# Fitting a nanobody to the helical face of an EthD domain

A helical surface that mixes charged and greasy side chains poses an awkward chemical problem. A binder has to cover the hydrocarbon while leaving the charges with polar partners or access to water. Here the surface belonged to an EthD domain-containing protein from Alphaproteobacteria, and the binder was a 121-residue nanobody. All structures and outcomes came from computational prediction, and none was confirmed by experiment.

Target sequence: MIKLIYALRRRNDFSLQAFHERWLVHGRLVTEVAAAIRASDYFQSHTIDAPVNVQLAAMRGITAPPFDGVAEIWWTSLDELMIGAASREGQAAYARLLEDERQFIDLANSSIFLTEEHTIFGNRGRR

Starting nanobody, numbered sequentially along the chain: DVQLQESGGGSVQAGGSLTLSCTASGLTNKPALMGWYRQAPGKERELIATITYSGFTLYKDSVQGRFIITRDNTGDNTKSTVTLQMNRLKPEDTAVYYCNTLDGRLGYDTWGQGTRVTVSS

Backbone model:
């Protein structure tokens, strides 16, 4: 299993709540194109606007602001990701996704990267 | 328990109009996203229109300009109502129409029972 992490910052014309709402709509688009990109799972983690976040960061000396959310896209393997990315349908799907992302994501200040998950404890059924 | 009740389905001639309504009840707060899906016989359920609490809308291309989704955010937080105005209906629009709520923070991913729309040529 391969997982993409997409750590998002919102465009400055969005409140946190409006960004999270807009991102749910993007999630419907991801569902529509999931087969074309050969993704097996998709999750959105919406950053909570909670005072404890300030304390968590301060205790560690962290000065970087939190992201506004994190997306996870999973594939069964890197090969599956690459097959989808090379296909005509997958390329069209990625273009649709990027065009929609431009509407609400501050791409220049967001971060995206592939990971391998290691279960330390818990039972999520993801491998 | 969140419950959704659709209404306004029925039979109409091609070129006609129908208005669907959906009331979500048993809420603790209004959902981030409400929407309409449809399922024709032998086909997968497909998203038709969705609307956020803030009023952003998305439409399936084939209904853009014919269908209008609106949402009533007024009143008490235990209910929320979404409406789908369907204009210039075509036989291809014949399906069961389902209402859906989505809010992961509140734990909502709830579907209605569906309302049947039949468009005759």
């Amino acid at each position: 299993m391969i997982k993409l992490i997409y750590a998002l910052r919102r465009r400055n014309d969005f409140s946190l709540q409006a960004f999270h709402e807009r991102w749910l709509v993007h999630g419907r688009l991801v569902t529509e194109v999931a087969a074309a990109i050969r993704a097996s799972d998709y999750f959105q983690s919406h950053t909570i606007d909670a005072p404890v976040n300030v304390q968590l960061a301060a205790m560690r000396g962290i000065t970087a602001p939190p992201f506004d959310g994190v997306a996870e896209i999973w594939w069964t393997s890197l090969d599956e990701l690459m097959i989808g990315a090379a296909s005509r349908e997958g390329q069209a799907a990625y273009a649709r996704l990027l065009e929609d992302e431009r509407q609400f994501i501050d791409l220049a200040n967001s971060s995206i990267f592939l990971t391998e998950e290691h279960t330390i404890f818990g039972n999520r059924g993801r491998r | 328990d969140v419950q959704l009740q659709e209404s306004g389905g029925g039979s109409v001639q091609a070129g006609g109009s129908l208005t669907l309504s959906c009331t979500a009840s048993g809420l603790t707060n209004k959902p981030a996203l409400m929407g309409w899906y449809r399922q024709a016989p032998g086909k997968e359920r497909e998203l038709i229109a969705t609307i956020t609490y803030s009023g952003f809308t998305l439409y399936k291309d084939s209904v853009q300009g014919r269908f209008i989704i609106t949402r009533d955010n007024t009143g008490d937080n235990t209910k929320s109502t979404v409406t789908l105005q369907m204009n210039r209906l075509k036989p291809e629009d014949t399906a069961v129409y389902y209402c859906n709520t989505l809010d992961g923070r509140l734990g909502y991913d709830t579907w209605g029972q569906g309302t049947r729309v039949t468009v005759s040529s």

The site included the target's charged E21, R22 and R28 and nonpolar L24 and V25. The starting binder met them with its CDR loops and two framework residues. Each round made one or more substitutions in the running best.

## Round 1: A32→P

When A32→P was modeled in CDR1, the complex was stabilized. Alanine had only grazed the target's E21 and L24, whereas proline packed against L24. Its ring may have added nonpolar surface while stiffening the loop. Elsewhere, binder T52 gained a hydrogen bond to target E21 and binder Y37 lost one to target R28. P32 was carried forward.

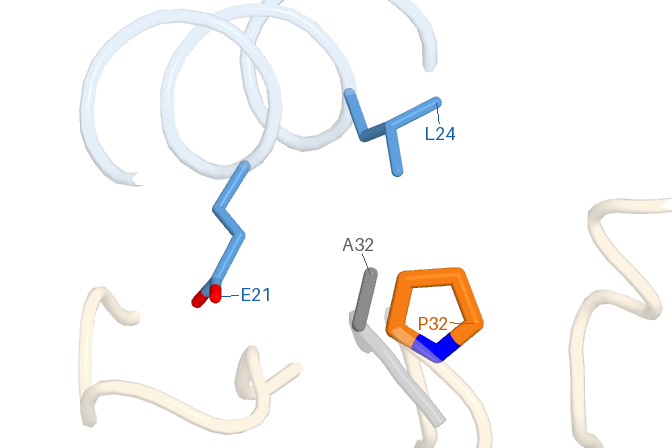
A32→P beside target E21 and L24, with the old side chain gray, the new one orange and target residues blue. Each close-up shows one of several predicted models, with close polar atoms joined by dashes; some don't hold up in repeat predictions, and the text doesn't count them.

## Round 2: F56→W

With F56→W in CDR2, the binder was predicted to bind about as strongly as before. Phenylalanine had lain against target F14, A18, E21 and R22. Tryptophan kept only R22 of these and reached V25, as did binder L33. The larger ring seemed to trade one patch for another, and F56 stayed.

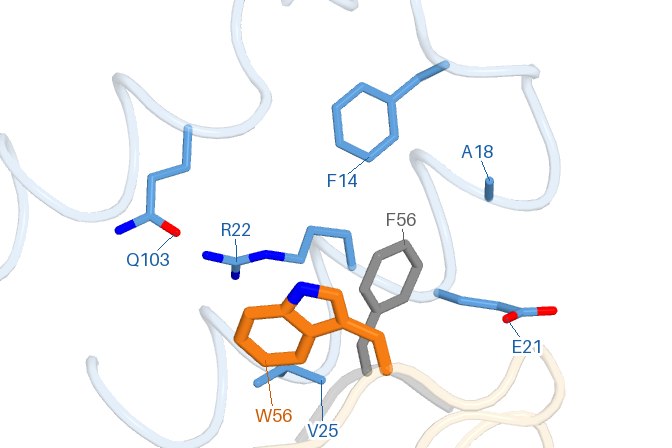
F56→W among target F14, A18, E21, R22 and V25.

## Round 3: F56→Y

Relative to the running best, F56→Y was predicted to benefit binding. Like tryptophan, tyrosine packed on target R22 and V25, but it also hydrogen-bonded to R22. Binder Y37 regained its bond to target R28 as well. These polar contacts may explain the difference between the two rings. Y56 was adopted.

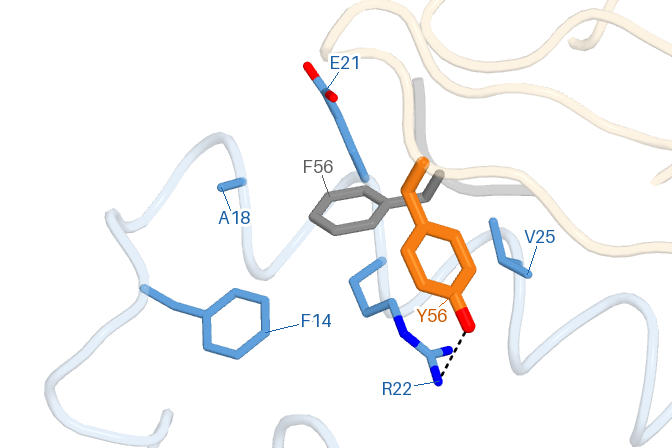
F56→Y among target F14, A18, E21, R22 and V25.

## Round 4: T52→H

What T52→H did, basically, was reduce predicted binding sharply. This CDR2 threonine had rested against target E21. The histidine variant could not be placed reliably, so its contacts were unknown, though the ring was plausibly too bulky this close to the helix. T52 remained.

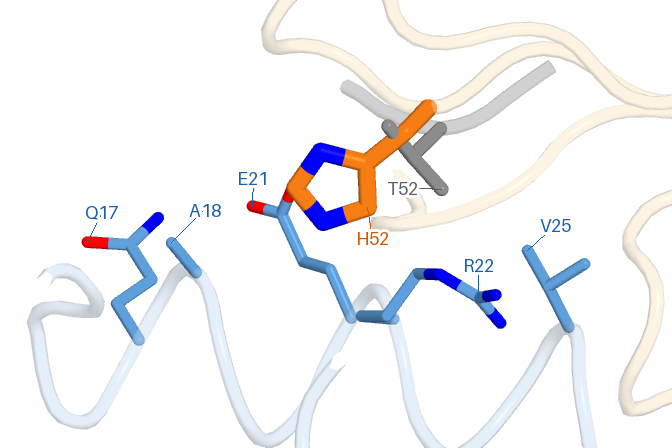
T52→H laid onto the earlier design's pose, near target E21, R22 and V25.

## Round 5: L102→F

With L102→F included in CDR3, the binder was expected to underperform the running best. Leucine had covered target L24, while phenylalanine lay against R28. Binder L47 lost its contact with target R28, and binder Y56 its contact with target V25. An aromatic ring can pair well with arginine, but here that apparently did not repay the lost packing. The substitution was dropped.

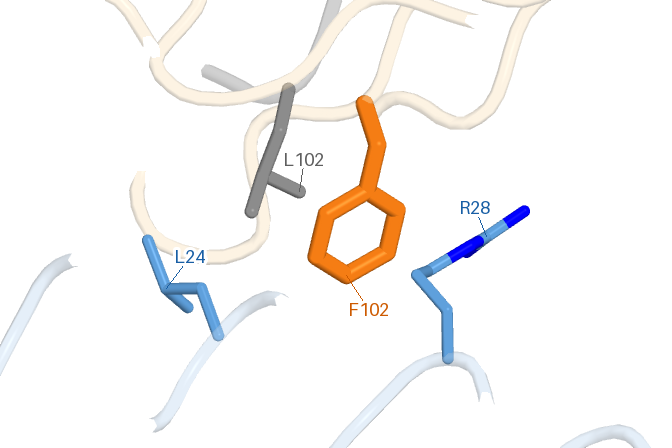
L102→F with target L24 and R28.

## Round 6: Y53→I, L102→F, G104→S and Y108→Q

Together, Y53→I, L102→F, G104→S and Y108→Q increased the binder's predicted affinity. In CDR2, Y53 had hardly met the target, whereas I53 made a backbone hydrogen bond to target E21. In CDR3, F102 again moved from target L24 to R28, but S104 now packed on L24, where glycine had made no steady contact. Neither residue at 108 held a contact.

The pose shifted, bringing binder L47 against target E32, binder T50 against target R28 and binder Y56 against target F14. The binder's P32 lost its packing on L24, and Y56 its hydrogen bond to R22. S104 may have filled the vacancy left by L102, but no single substitution could be credited. All four were carried forward.

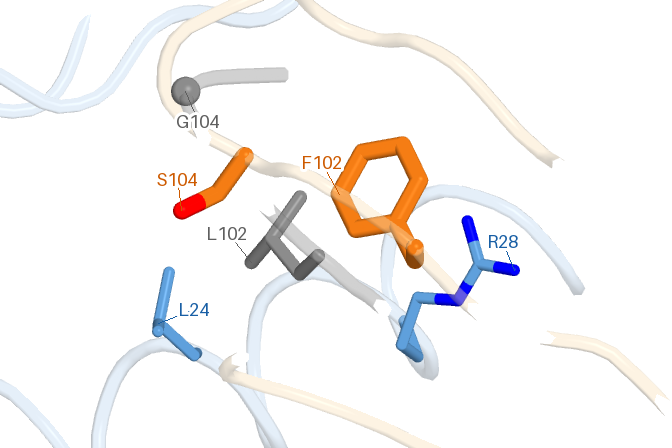
L102→F and G104→S with target L24 and R28.

## Round 7: Y56→N

When Y56→N was modeled, the complex was strongly destabilized. Tyrosine had spanned target F14, E21 and R22, while asparagine reached only R22. Binder L58 also left target R28, and the salt bridge from binder D61 to target R96 disappeared. Since all three aromatics had been workable here, a broad ring seemed to matter more than polarity alone. Y56 stayed.

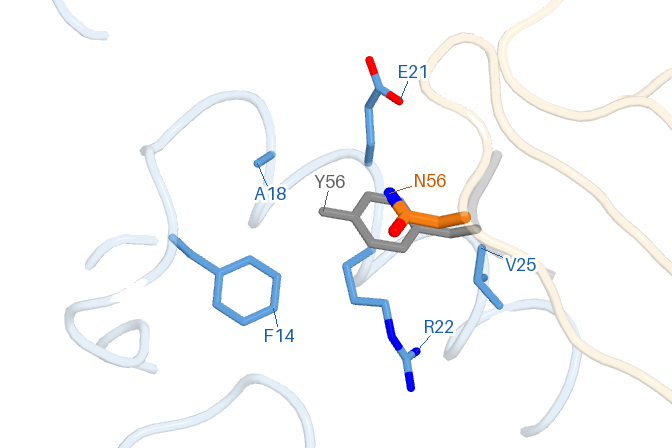
Y56→N near target F14, E21 and R22.

## Round 8: T57→Y

Edited by T57→Y, the binder was computed to bind about as strongly. Both residues at this CDR2 position merely brushed target V25, so the added ring apparently found little to cover. T57 was retained.

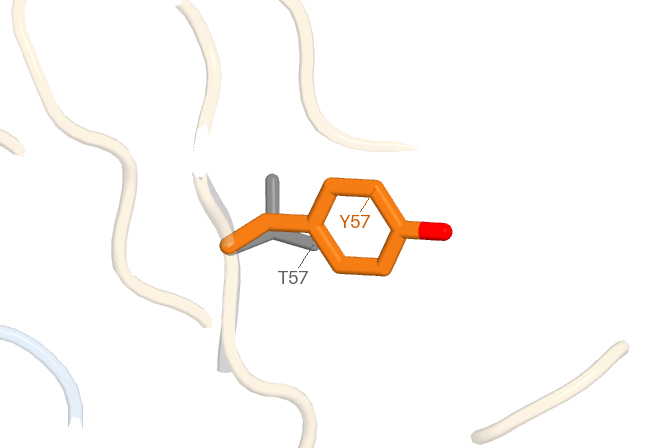
T57→Y, with no target residue close enough to be drawn.

## Round 9: T50→G

T50→G in CDR2 was predicted to be highly detrimental to binding. Threonine had packed on target R28, and glycine made no lasting contact. Binder L33 also lost target L24, and binder L47 lost target E32. Removing the side chain probably left a gap and loosened its surroundings. T50 was kept.

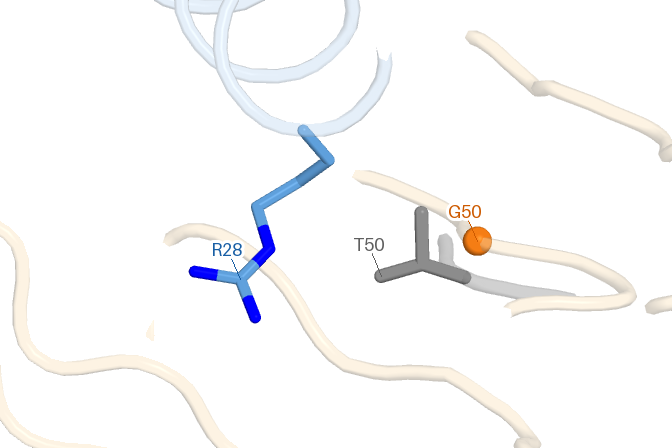
T50→G beside target R28.

## Round 10: S104→N

The basic effect of S104→N was to reduce predicted binding. Both side chains packed on target L24, so the contacts did not explain the decline. A larger polar amide may be more costly to bury against leucine. S104 remained.

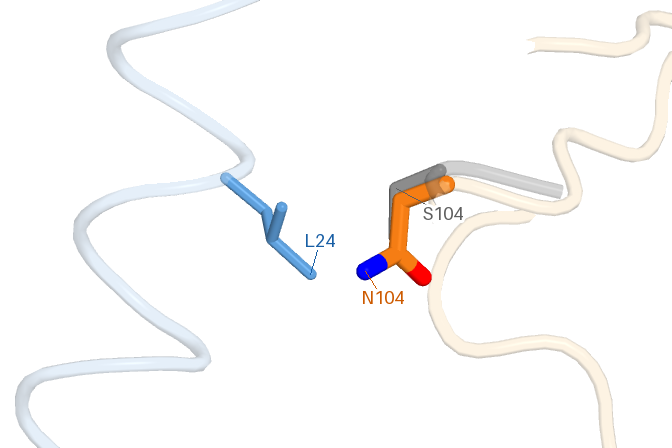
S104→N beside target L24.

## Round 11: L33→Y

As long as it carried L33→Y in CDR1, the binder was expected to trail the running best. Tyrosine kept leucine's contacts with target L24 and R28 and added V25, but the pose moved. Although binder P32 regained L24, the binder's L47, T50 and Y56 lost their packing on target E32, R28 and E21, respectively. The ring seemed to win room at its neighbors' expense, and L33 stayed.

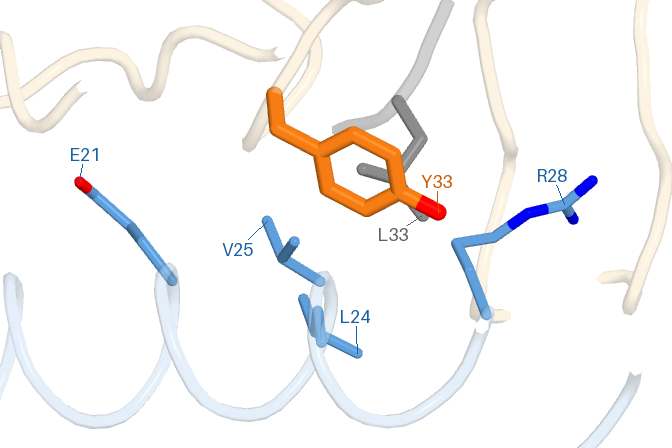
L33→Y among target E21, L24, V25 and R28.

## Round 12: S54→G

Within CDR2, S54→G left predicted affinity essentially unaltered. Serine had hydrogen-bonded to target E21 through both backbone and side chain. Glycine kept the backbone bond, suggesting that the hydroxyl contributed little. The running best retained S54.

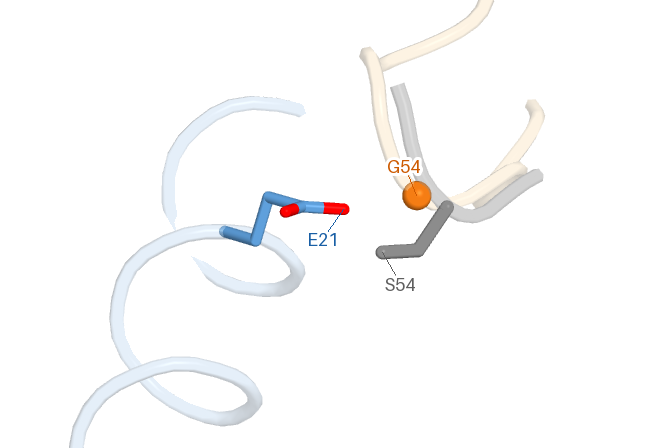
S54→G beside target E21.

## Round 13: T52→Y

Modeling T52→Y severely destabilized the complex. Threonine had packed against target E21 and hydrogen-bonded to it, whereas the tyrosine variant yielded no trustworthy arrangement. As with histidine, crowding was the likely cause, and the substitution was discarded.

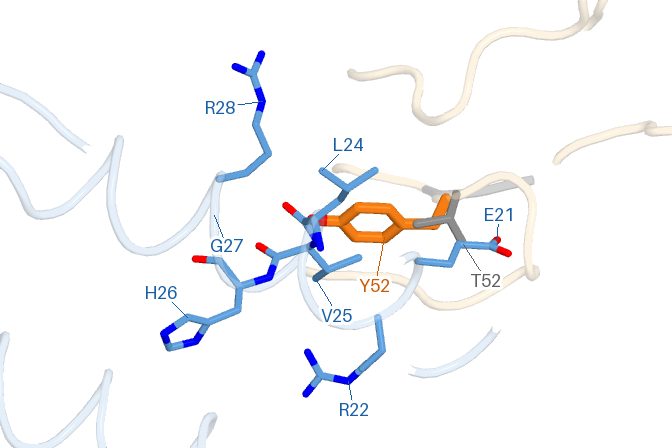
T52→Y laid onto the earlier design's pose, near target E21, L24, V25 and R28.

## Round 14: T52→S

With T52→S, the binder was predicted to bind more strongly. Serine preserved both the packing and the hydrogen bond to target E21, and binder L33 gained contact with target V25. Shedding a methyl group while keeping the hydroxyl may have let the surfaces settle closer. S52 was carried forward.

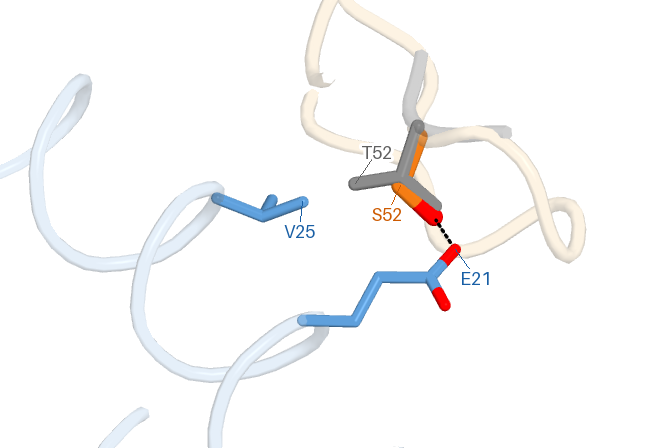
T52→S with target E21 and V25.

## Round 15: S52→I

S52→I was computed to be very detrimental relative to the running best. Isoleucine packed on target E21 and V25 but could not replace serine's hydrogen bond. The backbone bonds from binder I53 and S54 to E21 vanished too, as did binder T50's packing on target R28. New contacts from binder Y56 to target R22 and binder L58 to target V25 did not compensate. The branched hydrocarbon probably pushed the loop off the glutamate. S52 stayed.

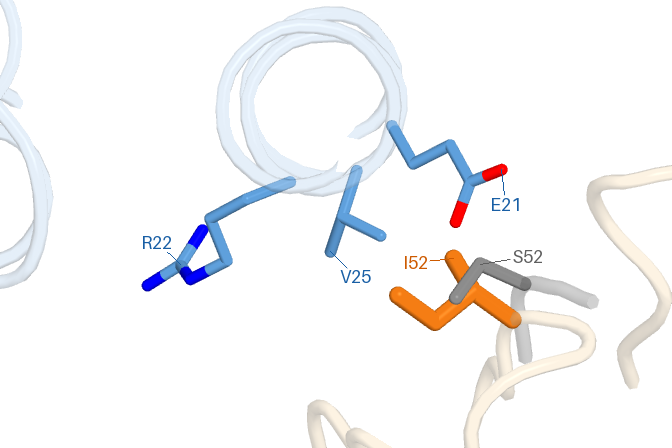
S52→I among target E21, R22 and V25.

## Round 16: L33→W

In essence, L33→W cut predicted binding steeply. Leucine had fitted against target L24, V25 and R28, while the tryptophan variant had no dependable placement. Together with the tyrosine result, this suggested too little room for a large ring. L33 was kept.

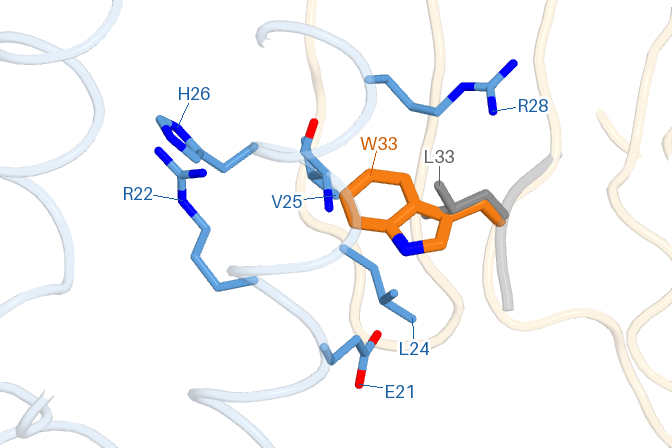
L33→W laid onto the earlier design's pose, near target L24, V25 and R28.

## Round 17: P32→Y, T50→L, S54→K and D109→Q

Carrying P32→Y, T50→L, S54→K and D109→Q, the binder was expected to fall far below the running best. Beforehand, P32 had skimmed target L24, T50 had packed on target R28, S54 had bonded to target E21, and CDR3's D109 had formed a salt bridge with R28. The variant's pose was too uncertain to interpret. Added bulk or the lost charge pair could have been responsible, but neither was isolated. None of the four was kept.

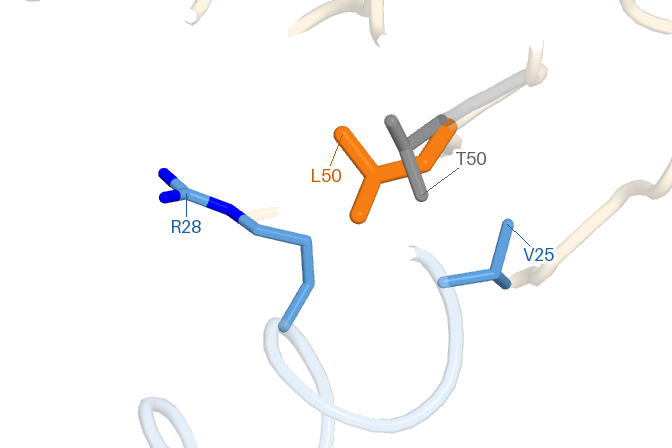
T50→L laid onto the earlier design's pose, near target V25 and R28.

## Round 18: L106→T

Within CDR3, L106→T did not appreciably alter predicted affinity. Neither residue made steady contact with the target, which probably explained the indifference. L106 remained.

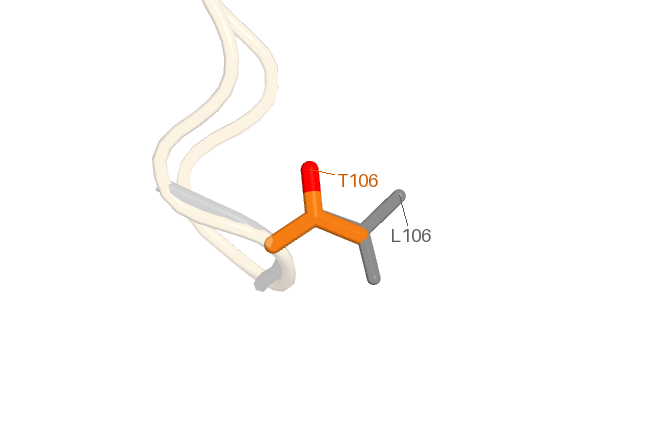
L106→T, with no target residue close enough to be drawn.

## The resulting design

The overall best came from round 14 and combined A32→P, T52→S, Y53→I, F56→Y, L102→F, G104→S and Y108→Q. It was predicted to bind far better than the starting nanobody, with a confidently modeled interface.

Final sequence: DVQLQESGGGSVQAGGSLTLSCTASGLTNKPPLMGWYRQAPGKERELIATISISGYTLYKDSVQGRFIITRDNTGDNTKSTVTLQMNRLKPEDTAVYYCNTFDSRLGQDTWGQGTRVTVSS

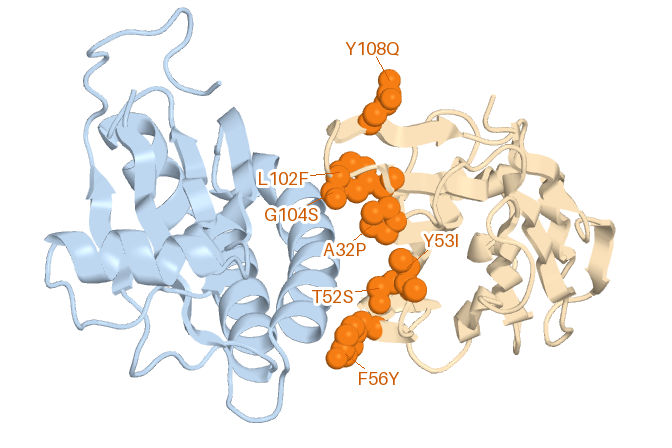
The final complex, with the target pale blue, the binder pale orange and side chains that differ from the start as orange spheres.

## What this target wants from a binder

At target E21, the predictions favored a close-fitting CDR2, with a small hydroxyl side chain at binder position 52 and backbone hydrogen bonds from 53 and 54. They favored an aromatic at binder 56, preferably tyrosine, across target F14, E21 and R22. Target L24 and V25 were best served by leucine at binder 33, with serine at 104 also covering L24.

Target R28 sat in a cradle of binder L33, T50, L58 and F102, with a hydrogen bond from Y37 and a salt bridge from D109, although F102 was favorable only as part of a combination. Binder L47 on target E32 and binder D61 paired with target R96 extended the interface.

The predictions argued against rings or branched hydrocarbon at binder position 52, large aromatics at 33, glycine at 50, and asparagine at 56 or 104. The substitutions tried at 57 and 106, on or beyond the edge of the interface, made little difference.